The target is an ASCH domain-containing protein from Rothia nasimurium.

Target sequence (residues written without a prefix): MKALLNGQKTATSSLYRHYVESGEDLPGVGQTELVIDSAGQPVCLLETTRVELVEAHDVTDEFVRAEGEGFDSWDEWWRAHRDFWSQGDEGMPVTPKDLVVCQWVKLVAP

Starting antibody Fv (heavy chain H: and light chain L:, each numbered sequentially): VH: EVQLVESGGGLVQPGGSLRLSCAASGFTITNYAVHWVRKAPGKGLEWVARIIAYNGNSRYADSVKGRFTISADTSKNTAYLQMNSLRAEDTAVYYCSRVGGSSTDEPEYWGQGTLVTVSS VL: DIQMTQSPSSLSASVGDRVTITCRASQDIYDDLAWYQEKPGKAPKLLIYSADNLESGVPSRFSGSRSGTDFTLTISSLQPEDFATYYCQQDFDRGWTFGQGTKVEIK

Co-folded model of the target and the binder:
């Protein structure tokens, strides 16, 4: 959240299977999203500028740095995201072959 | 039941072309990456190409770049490998594979393979 | 460009033997390594992912381990259905690099 507001975070990633399971469409270029905090209060408005769908092992170091989560390399990014995603409500293992939605965003409004 | 069925293999002269098909049933290829992997006689497995059918993102092994084209037709639930400028070293059994899928309990599936022989 | 070097290229064993196959990566790939089983006329089958995790439905006699860039597949007590060729596959940078294979034959 803080990294979004200061411009450090310009990208985000998610597992593609969550979109398929929920039936939601992937974000579209130009689509806006409201970010809320844990108390349900509006924080900022984001616009999607680019979307790619890749296997996790094809995620680039450039994207990793754009996510602004303190990782400089794919291996650091992968370890953290694999652990995070594997502890989700499904509890299923995640491998580098899984599809990742790579979404670039820009801040439109605080 | 999930199945992948390869077809289109055969005997072809060097410099010729073949198109392989990977017909899917029991799932929609749109939501997956589909891979081609080959096994040449006396050699091991070699990855060839991958497509993500949702958006057509493709990647190729260096050994086939510029000669092979992977594609998908989501309306036919089928992926293809167009192989041009074939060489003797392209002789192999070609498998298509779907890696673990869009849900948490879907396993990796492979087809039975189709034989390509490049020989004068 | 990551290379995977498997050893041995073949081995002969009897039912009940402990079999060990090794695979070395040309660079650090952490635990991003899979093991596949291939039988004649059949497609490859995933056994182990992330170096030491058993795929669903794979018998517990199969196990994997890692020491640095060296990876090991162990079959604790070889069964008749285990006579096959085994491949390691790196799943790290761009993935999908296979070792050359190890053929396990009946003695």
């Amino acid at each position: 959240m803080k990294a979004l507001l200061n411009g450090q975070k310009t990208a985000t990633s998610s597992l593609y299977r969550h979109y398929v399971e929920s039936g939601e469409d992937l974000p579209g270029v130009g689509q806006t999203e409201l970010v809320i905090d844990s108390a349900g209060q509006p924080v900022c408005l984001l616009e999607t500028t680019r979307v790619e769908l890749v296997e996790a092992h094809d995620v680039t170091d450039e994207f990793v740095r754009a996510e602004g989560e303190g990782f400089d390399s794919w291996d650091e990014w992968w370890r953290a995201h694999r652990d995070f995603w594997s502890q989700g409500d499904e509890g299923m293992p995640v491998t580098p072959k899984d599809l990742v939605v790579c979404q670039w965003v820009k801040l439109v409004a605080p | 039941e999930v199945q992948l069925v390869e077809s289109g293999g055969g005997l072809v002269q060097p410099g010729g072309s073949l198109r392989l098909s990977c017909a899917a049933s029991g799932f929609t290829i749109t939501n997956y990456a589909v891979h081609w992997v080959r096994k040449a006689p006396g050699k091991g497995l070699e990855w060839v190409a991958r497509i993500i059918a949702y958006n057509g993102n493709s990647r190729y092994a260096d050994s086939v770049k510029g000669r092979f084209t992977i594609s998908a037709d989501t309306s036919k639930n089928t992926a293809y490998l167009q192989m041009n400028s074939l060489r003797a070293e392209d002789t192999a059994v070609y498998y298509c594979s779907r890696v673990g899928g869009s849900s948490t309990d879907e396993p990796e599936y492979w087809g039975q393979g189709t034989l390509v022989t490049v020989s004068s | 460009d990551i290379q995977m070097t498997q050893s041995p290229s073949s081995l002969s064993a009897s039912v009940g033997d402990r079999v060990t196959i090794t695979c070395r990566a040309s660079q650090d790939i952490y635990d991003d390594l899979a093991w596949y089983q291939e039988k004649p006329g059949k497609a490859p089958k995933l056994l182990i992912y992330s170096a030491d995790n058993l795929e669903s439905g794979v018998p517990s006699r199969f196990s994997g381990s890692r020491s640095g860039t060296d990876f090991t597949l162990t079959i604790s007590s070889l069964q008749p259905e285990d006579f096959a060729t085994y491949y390691c596959q790196q799943d790290f940078d761009r993935g999908w690099t296979f070792g050359q294979g190890t053929k396990v034959e009946i003695k």

All structures and binding outcomes here are computational predictions, and none has been measured.

The first candidate carries L:D91Q and L:R94T in CDR-L3. In the starting design, our initial reference, L:D91 rests against P96 and forms a salt bridge with K97, while L:R94 shares a backbone hydrogen bond with H57. Predicted binding is much weaker, so the reference stays. The model cannot place this antibody reliably. Removing a negative charge beside K97 may be costly in this setting, but neither mutation can be singled out.

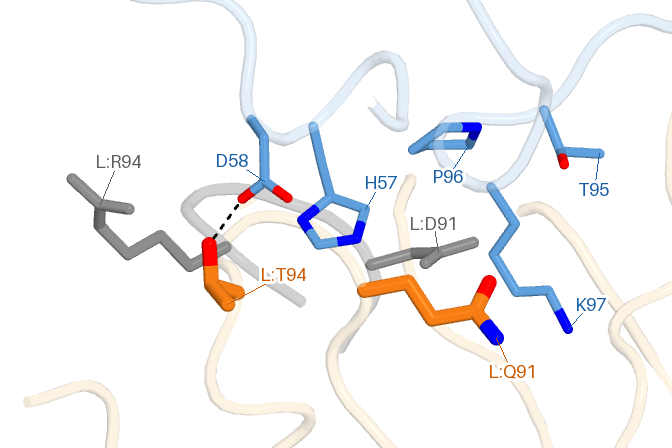
L:D91Q and L:R94T near H57, D58, P96 and K97, with old side chains gray, new ones orange and target residues blue. The close-ups each come from a single predicted structure, whose polar contacts are dashed; the description keeps to bonds found in a majority of the models.

Next come L:Y30D and L:D31W in CDR-L1. L:Y30 hydrogen-bonds to D75 and leans on R79, and L:D31 pairs with R82. The predicted effect is about neutral, and the reference is kept. L:D30 forms salt bridges with R79 and R82, L:D28 also reaches R79, and L:W31 finds no lasting partner. Moving the acid along the loop seems to satisfy these helical arginines about equally well.

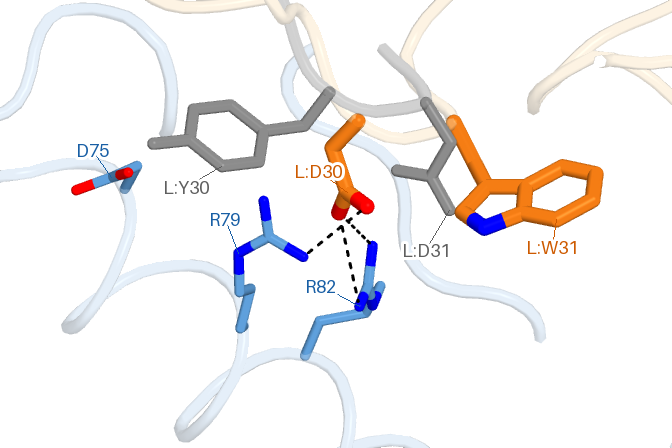
L:Y30D and L:D31W beside target residues D75, R79 and R82.

The third candidate combines H:T30V, H:V99Q and L:D91L. H:T30 only grazes Y16, whereas H:V99 packs against K97 and L:D91 pairs with its charge. The result is a large predicted loss. No dependable binding arrangement emerges. Changing the surroundings of K97 from both chains at once is a plausible cause, though an unproven one.

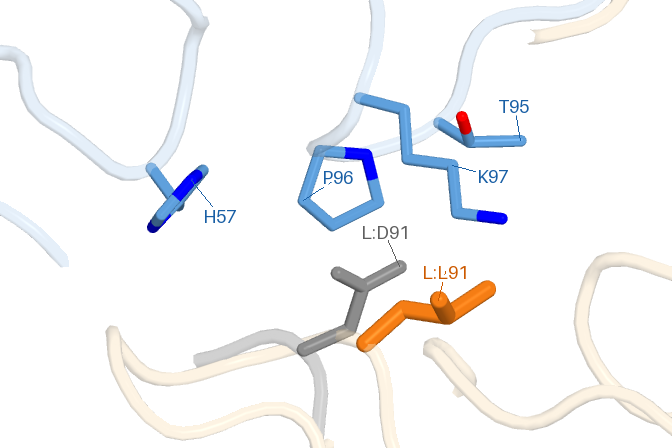
L:D91L with target residues H57, T95, P96 and K97.

H:G101S, L:F92Y and L:W96L follow. H:G101 brushes R17 and D98, L:F92 lies against W74 and D75, and L:W96 contacts H57 and K97. The calculation favors this candidate, which becomes the reference. L:Y92 keeps the ring packing and adds a hydrogen bond to D75. The smaller L:L96 retains only H57, H:S101 remains peripheral, and L:R94 gains a salt bridge with D58. The new polar contacts may outweigh the lost packing, but the credit belongs to the set.

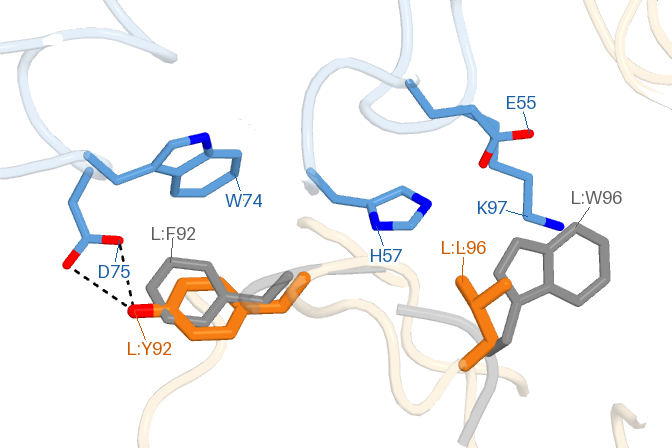
L:F92Y and L:W96L among target residues H57, W74, D75 and K97.

The next candidate makes H:N31G in CDR-H1 and H:G100P in CDR-H3. H:N31 sits against V20, and H:G100 skims D98. The pair is expected to reduce affinity and is dropped. Neither new residue makes a firm contact. The salt bridges from H:E108 to K97 and L:D31 to R82 disappear, as does the hydrogen bond from H:N57 to the L53 backbone. Glycine loosens a backbone and proline restricts it, so altered loop shapes could explain these distant losses.

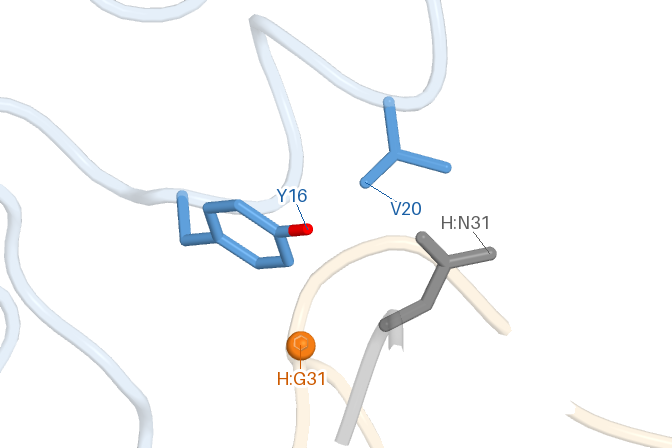
H:N31G beside target residues Y16 and V20.

Another candidate brings together H:R50V, H:S102N and L:Y92L. H:R50 in CDR-H2 lies along E55 and pairs with D58, H:S102 hardly reaches M92, and L:Y92 engages W74 and D75. The predicted effect is strongly negative. The complex is too uncertain to read contacts from. Still, valine cannot offer the acidic E55 and D58 a positive charge, and leucine lacks tyrosine's ring and hydroxyl, so either change could contribute.

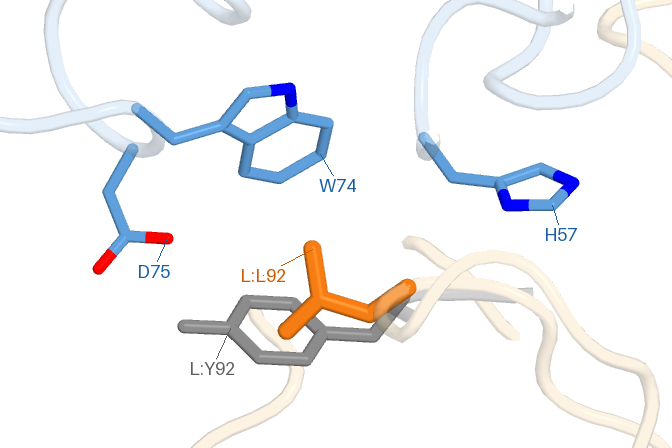
L:Y92L laid onto the reference pose, near H57, W74 and D75.

H:N31T and H:Y54F alter residues that pack against V20 and against L26 and L53, respectively. Predicted binding is weaker, and the reference holds. Locally, H:T31 hydrogen-bonds to Y16 and H:F54 extends its hydrophobic contacts to V51. Elsewhere, however, the links from H:N57 to L53, H:E108 to K97 and L:D31 to R82 are lost again. The extra packing apparently does not repay those polar interactions.

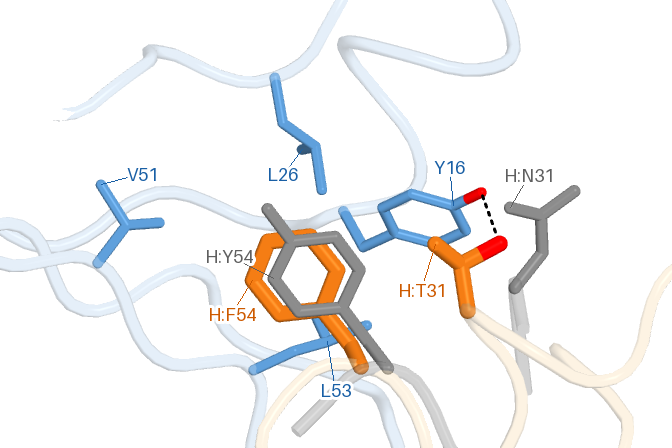
H:N31T and H:Y54F near Y16, L26, V51 and L53, with the old binder laid onto the new pose.

The eighth candidate has H:R50H, L:D31Y and L:Q89K. H:R50 pairs with D58, L:D31 pairs with R82, and L:Q89 hydrogen-bonds to K97. It is heavily disfavored by the calculation, which settles on no trustworthy pose. Charge offers a likely explanation: histidine is mostly neutral, tyrosine removes an acid, and lysine brings a positive charge toward the positive K97.

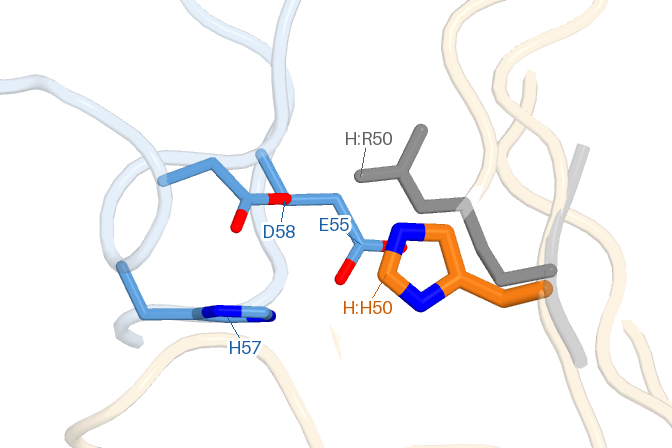
H:R50H superimposed on the reference pose, beside E55, H57 and D58.

Next are L:D32T and L:Q89E. L:D32 hydrogen-bonds to W78 and touches P96, while L:Q89 is a neutral hydrogen-bond partner for K97. There is a predicted gain, and both mutations enter the reference. L:E89 now forms a salt bridge with K97, and L:T32 packs against W74 and P96. Glutamate adds a complementary charge with the same reach as glutamine, and threonine's methyl group suits nonpolar rings. Either may explain the gain, which comes although L:Y92 loses its hydrogen bond to D75.

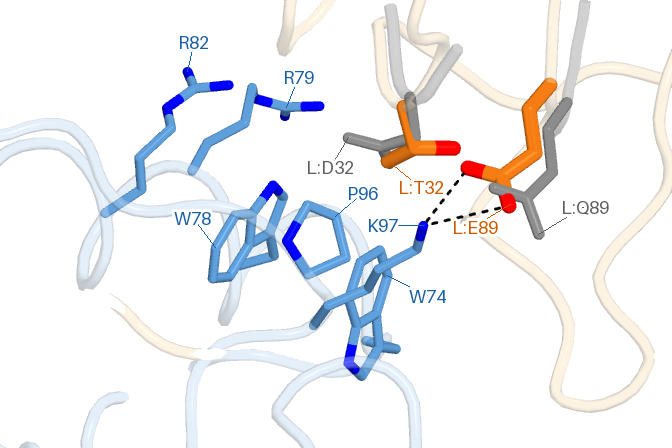
L:D32T and L:Q89E with target residues W74, W78, P96 and K97.

H:R50Y and H:G100K are tried on this background, where H:R50 forms salt bridges with E55 and D58 and H:G100 just reaches D98. The predicted effect is negative, so neither is kept. H:Y50 still touches both acids and hydrogen-bonds to D58, but a neutral ring is probably a poor substitute for arginine's charge. H:K100 forms no salt bridge with D98, and H:E108 lets go of K97.

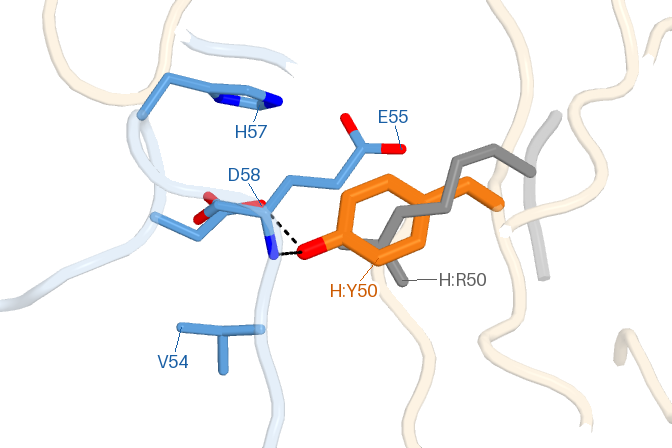
H:R50Y among target residues V54, E55, H57 and D58.

The following candidate exchanges aromatic residues through L:Y30W and L:Y92F. In the reference, L:Y30 rests on D75 and L:Y92 on W74. The exchange is expected to reduce affinity and is set aside. Both new rings keep those partners, with L:W30 adding R79 and L:F92 adding D75, so local contacts do not explain the outcome. The salt bridge between H:E108 and K97 is missing once more, which may matter.

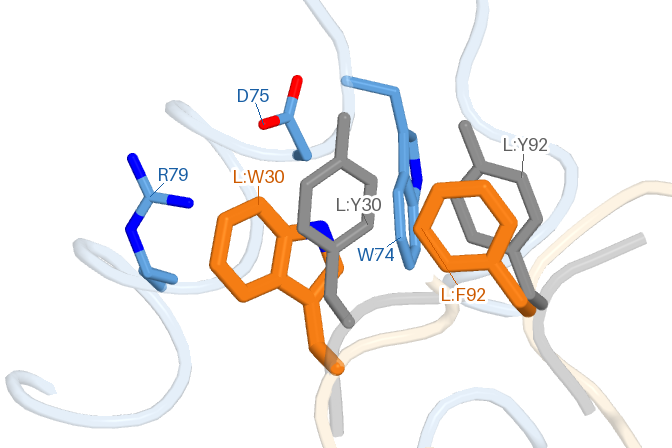
L:Y30W and L:Y92F beside target residues W74, D75 and R79.

L:R94Y and L:G95D change neighbors in CDR-L3. L:R94 has a salt bridge with D58, and L:G95 has no persistent target contact. Predicted binding is stronger, making this the new reference. L:Y94 only brushes H57 and D58, and L:D95 has no stable partner. The new hydrogen bonds are on the heavy chain, from the H:T30 backbone to Y16 and from H:S101 to D98 and the P93 backbone. The benefit may therefore be indirect, through a shift in how the antibody sits.

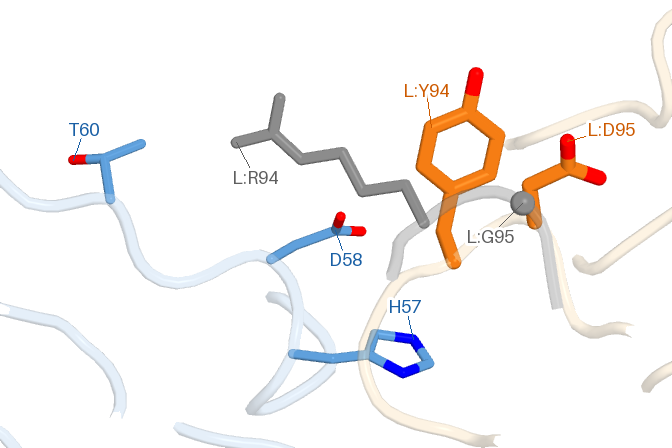
L:R94Y and L:G95D near target residues H57, D58 and T60.

The same loop then receives L:D91L and L:D93S. Both aspartates hydrogen-bond to H57 through their backbones. L:D91 also packs against P96 and K97, though it no longer forms a salt bridge there. The predicted effect is positive, and both mutations are carried forward. L:L91 preserves the backbone bond and the packing, while L:S93 makes only light contact with H57. L:D91L earlier belonged to a large predicted loss, but now H:V99 is intact and L:E89 and H:E108 pair with K97. With that charge satisfied, a nonpolar side chain may better suit the proline ring and the lysine's hydrocarbon stem.

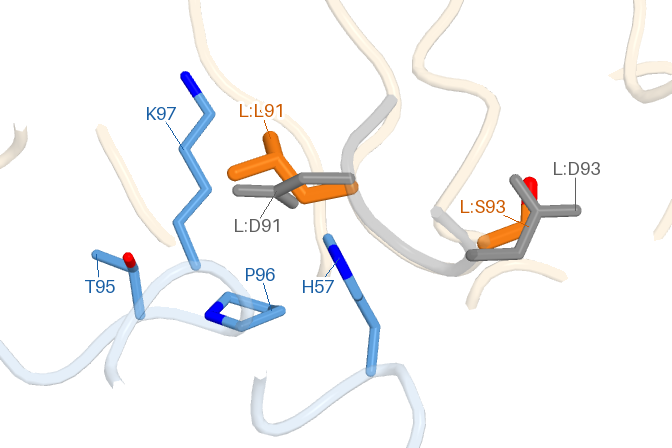
L:D91L and L:D93S with target residues H57, T95, P96 and K97.

Another candidate joins H:G100F, L:Y49R and L:E89D. H:G100 lies at the edge of R17, M92 and D98, the framework residue L:Y49 rests on P93, and L:E89 pairs with K97. Predicted binding is far weaker, leaving the reference unchanged. Without a reliable model of the complex, the reasons are conjecture. Phenylalanine may crowd the loop, arginine gives up a ring against proline, and aspartate may be too short to reach K97.

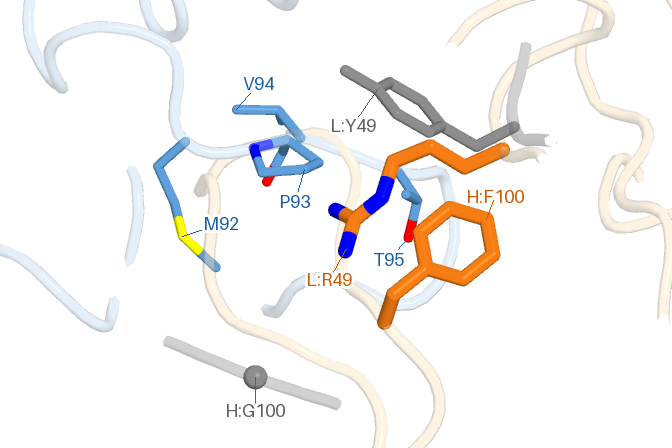
L:Y49R and H:G100F laid onto the reference pose, near M92, P93, V94 and T95.

H:N55S, H:E108A and L:T32D come next. H:N55 hydrogen-bonds to the L53 backbone, H:E108 pairs with K97, and L:T32 contacts W74 and P96. The outcome is a large predicted loss, and the reference stands. H:S55 scarcely reaches L53, H:N57 loses its bond there too, and H:A108 has no lasting contact. L:D32 recovers its hydrogen bond to W78, but this seems too little to offset a looser hold on the target strand and on K97.

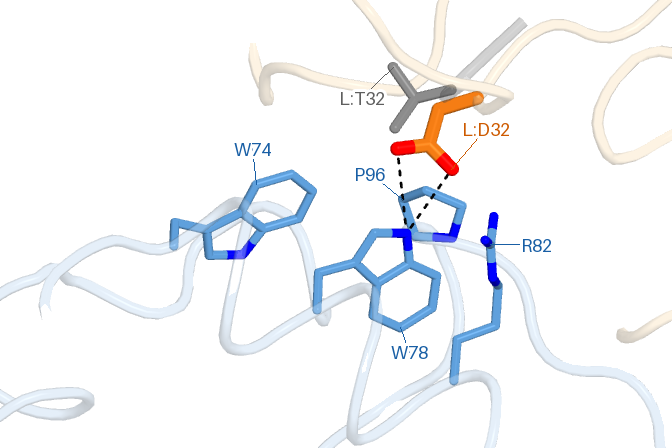
L:T32D among target residues W74, W78, R82 and P96.

The best design overall is the thirteenth candidate, whose predicted binding is much stronger than the start's and whose interface is modelled with confidence. It carries H:G101S, L:D32T, L:Q89E, L:D91L, L:F92Y, L:D93S, L:R94Y, L:G95D and L:W96L.

Final sequence: VH: EVQLVESGGGLVQPGGSLRLSCAASGFTITNYAVHWVRKAPGKGLEWVARIIAYNGNSRYADSVKGRFTISADTSKNTAYLQMNSLRAEDTAVYYCSRVGSSSTDEPEYWGQGTLVTVSS VL: DIQMTQSPSSLSASVGDRVTITCRASQDIYDTLAWYQEKPGKAPKLLIYSADNLESGVPSRFSGSRSGTDFTLTISSLQPEDFATYYCEQLYSYDLTFGQGTKVEIK

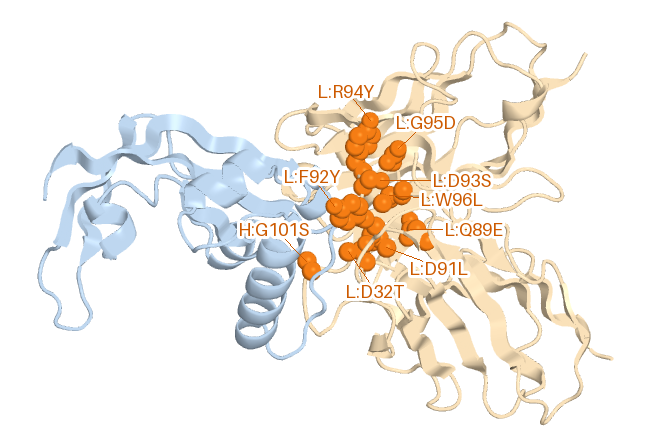
The final complex, with the target pale blue, the binder pale orange and side chains that differ from the start as orange spheres.

The predictions favor a binder that surrounds the target's K97, with glutamates at L:89 and H:108 for its charge and nonpolar H:V99 and L:L91 packed alongside. The acidic E55 and D58 call for positive partners, supplied by H:R50 and H:R59. Around L53, the favored arrangement combines packing by H:I52 and H:Y54 with hydrogen bonds from H:N55 and H:N57 to the target backbone. Along the helix bearing W74, it places tyrosines at L:30 and L:92, threonine at L:32 and an acid within reach of R82.

The calculation disfavors candidates that replace H:R50 or H:G100, put lysine or aspartate at L:89, or lose the salt bridge from H:E108 to K97, even when they gain packing elsewhere. Because every candidate changes several residues, these preferences are inferred from combinations, and a mutation such as L:D91L has to be judged together with its neighbors.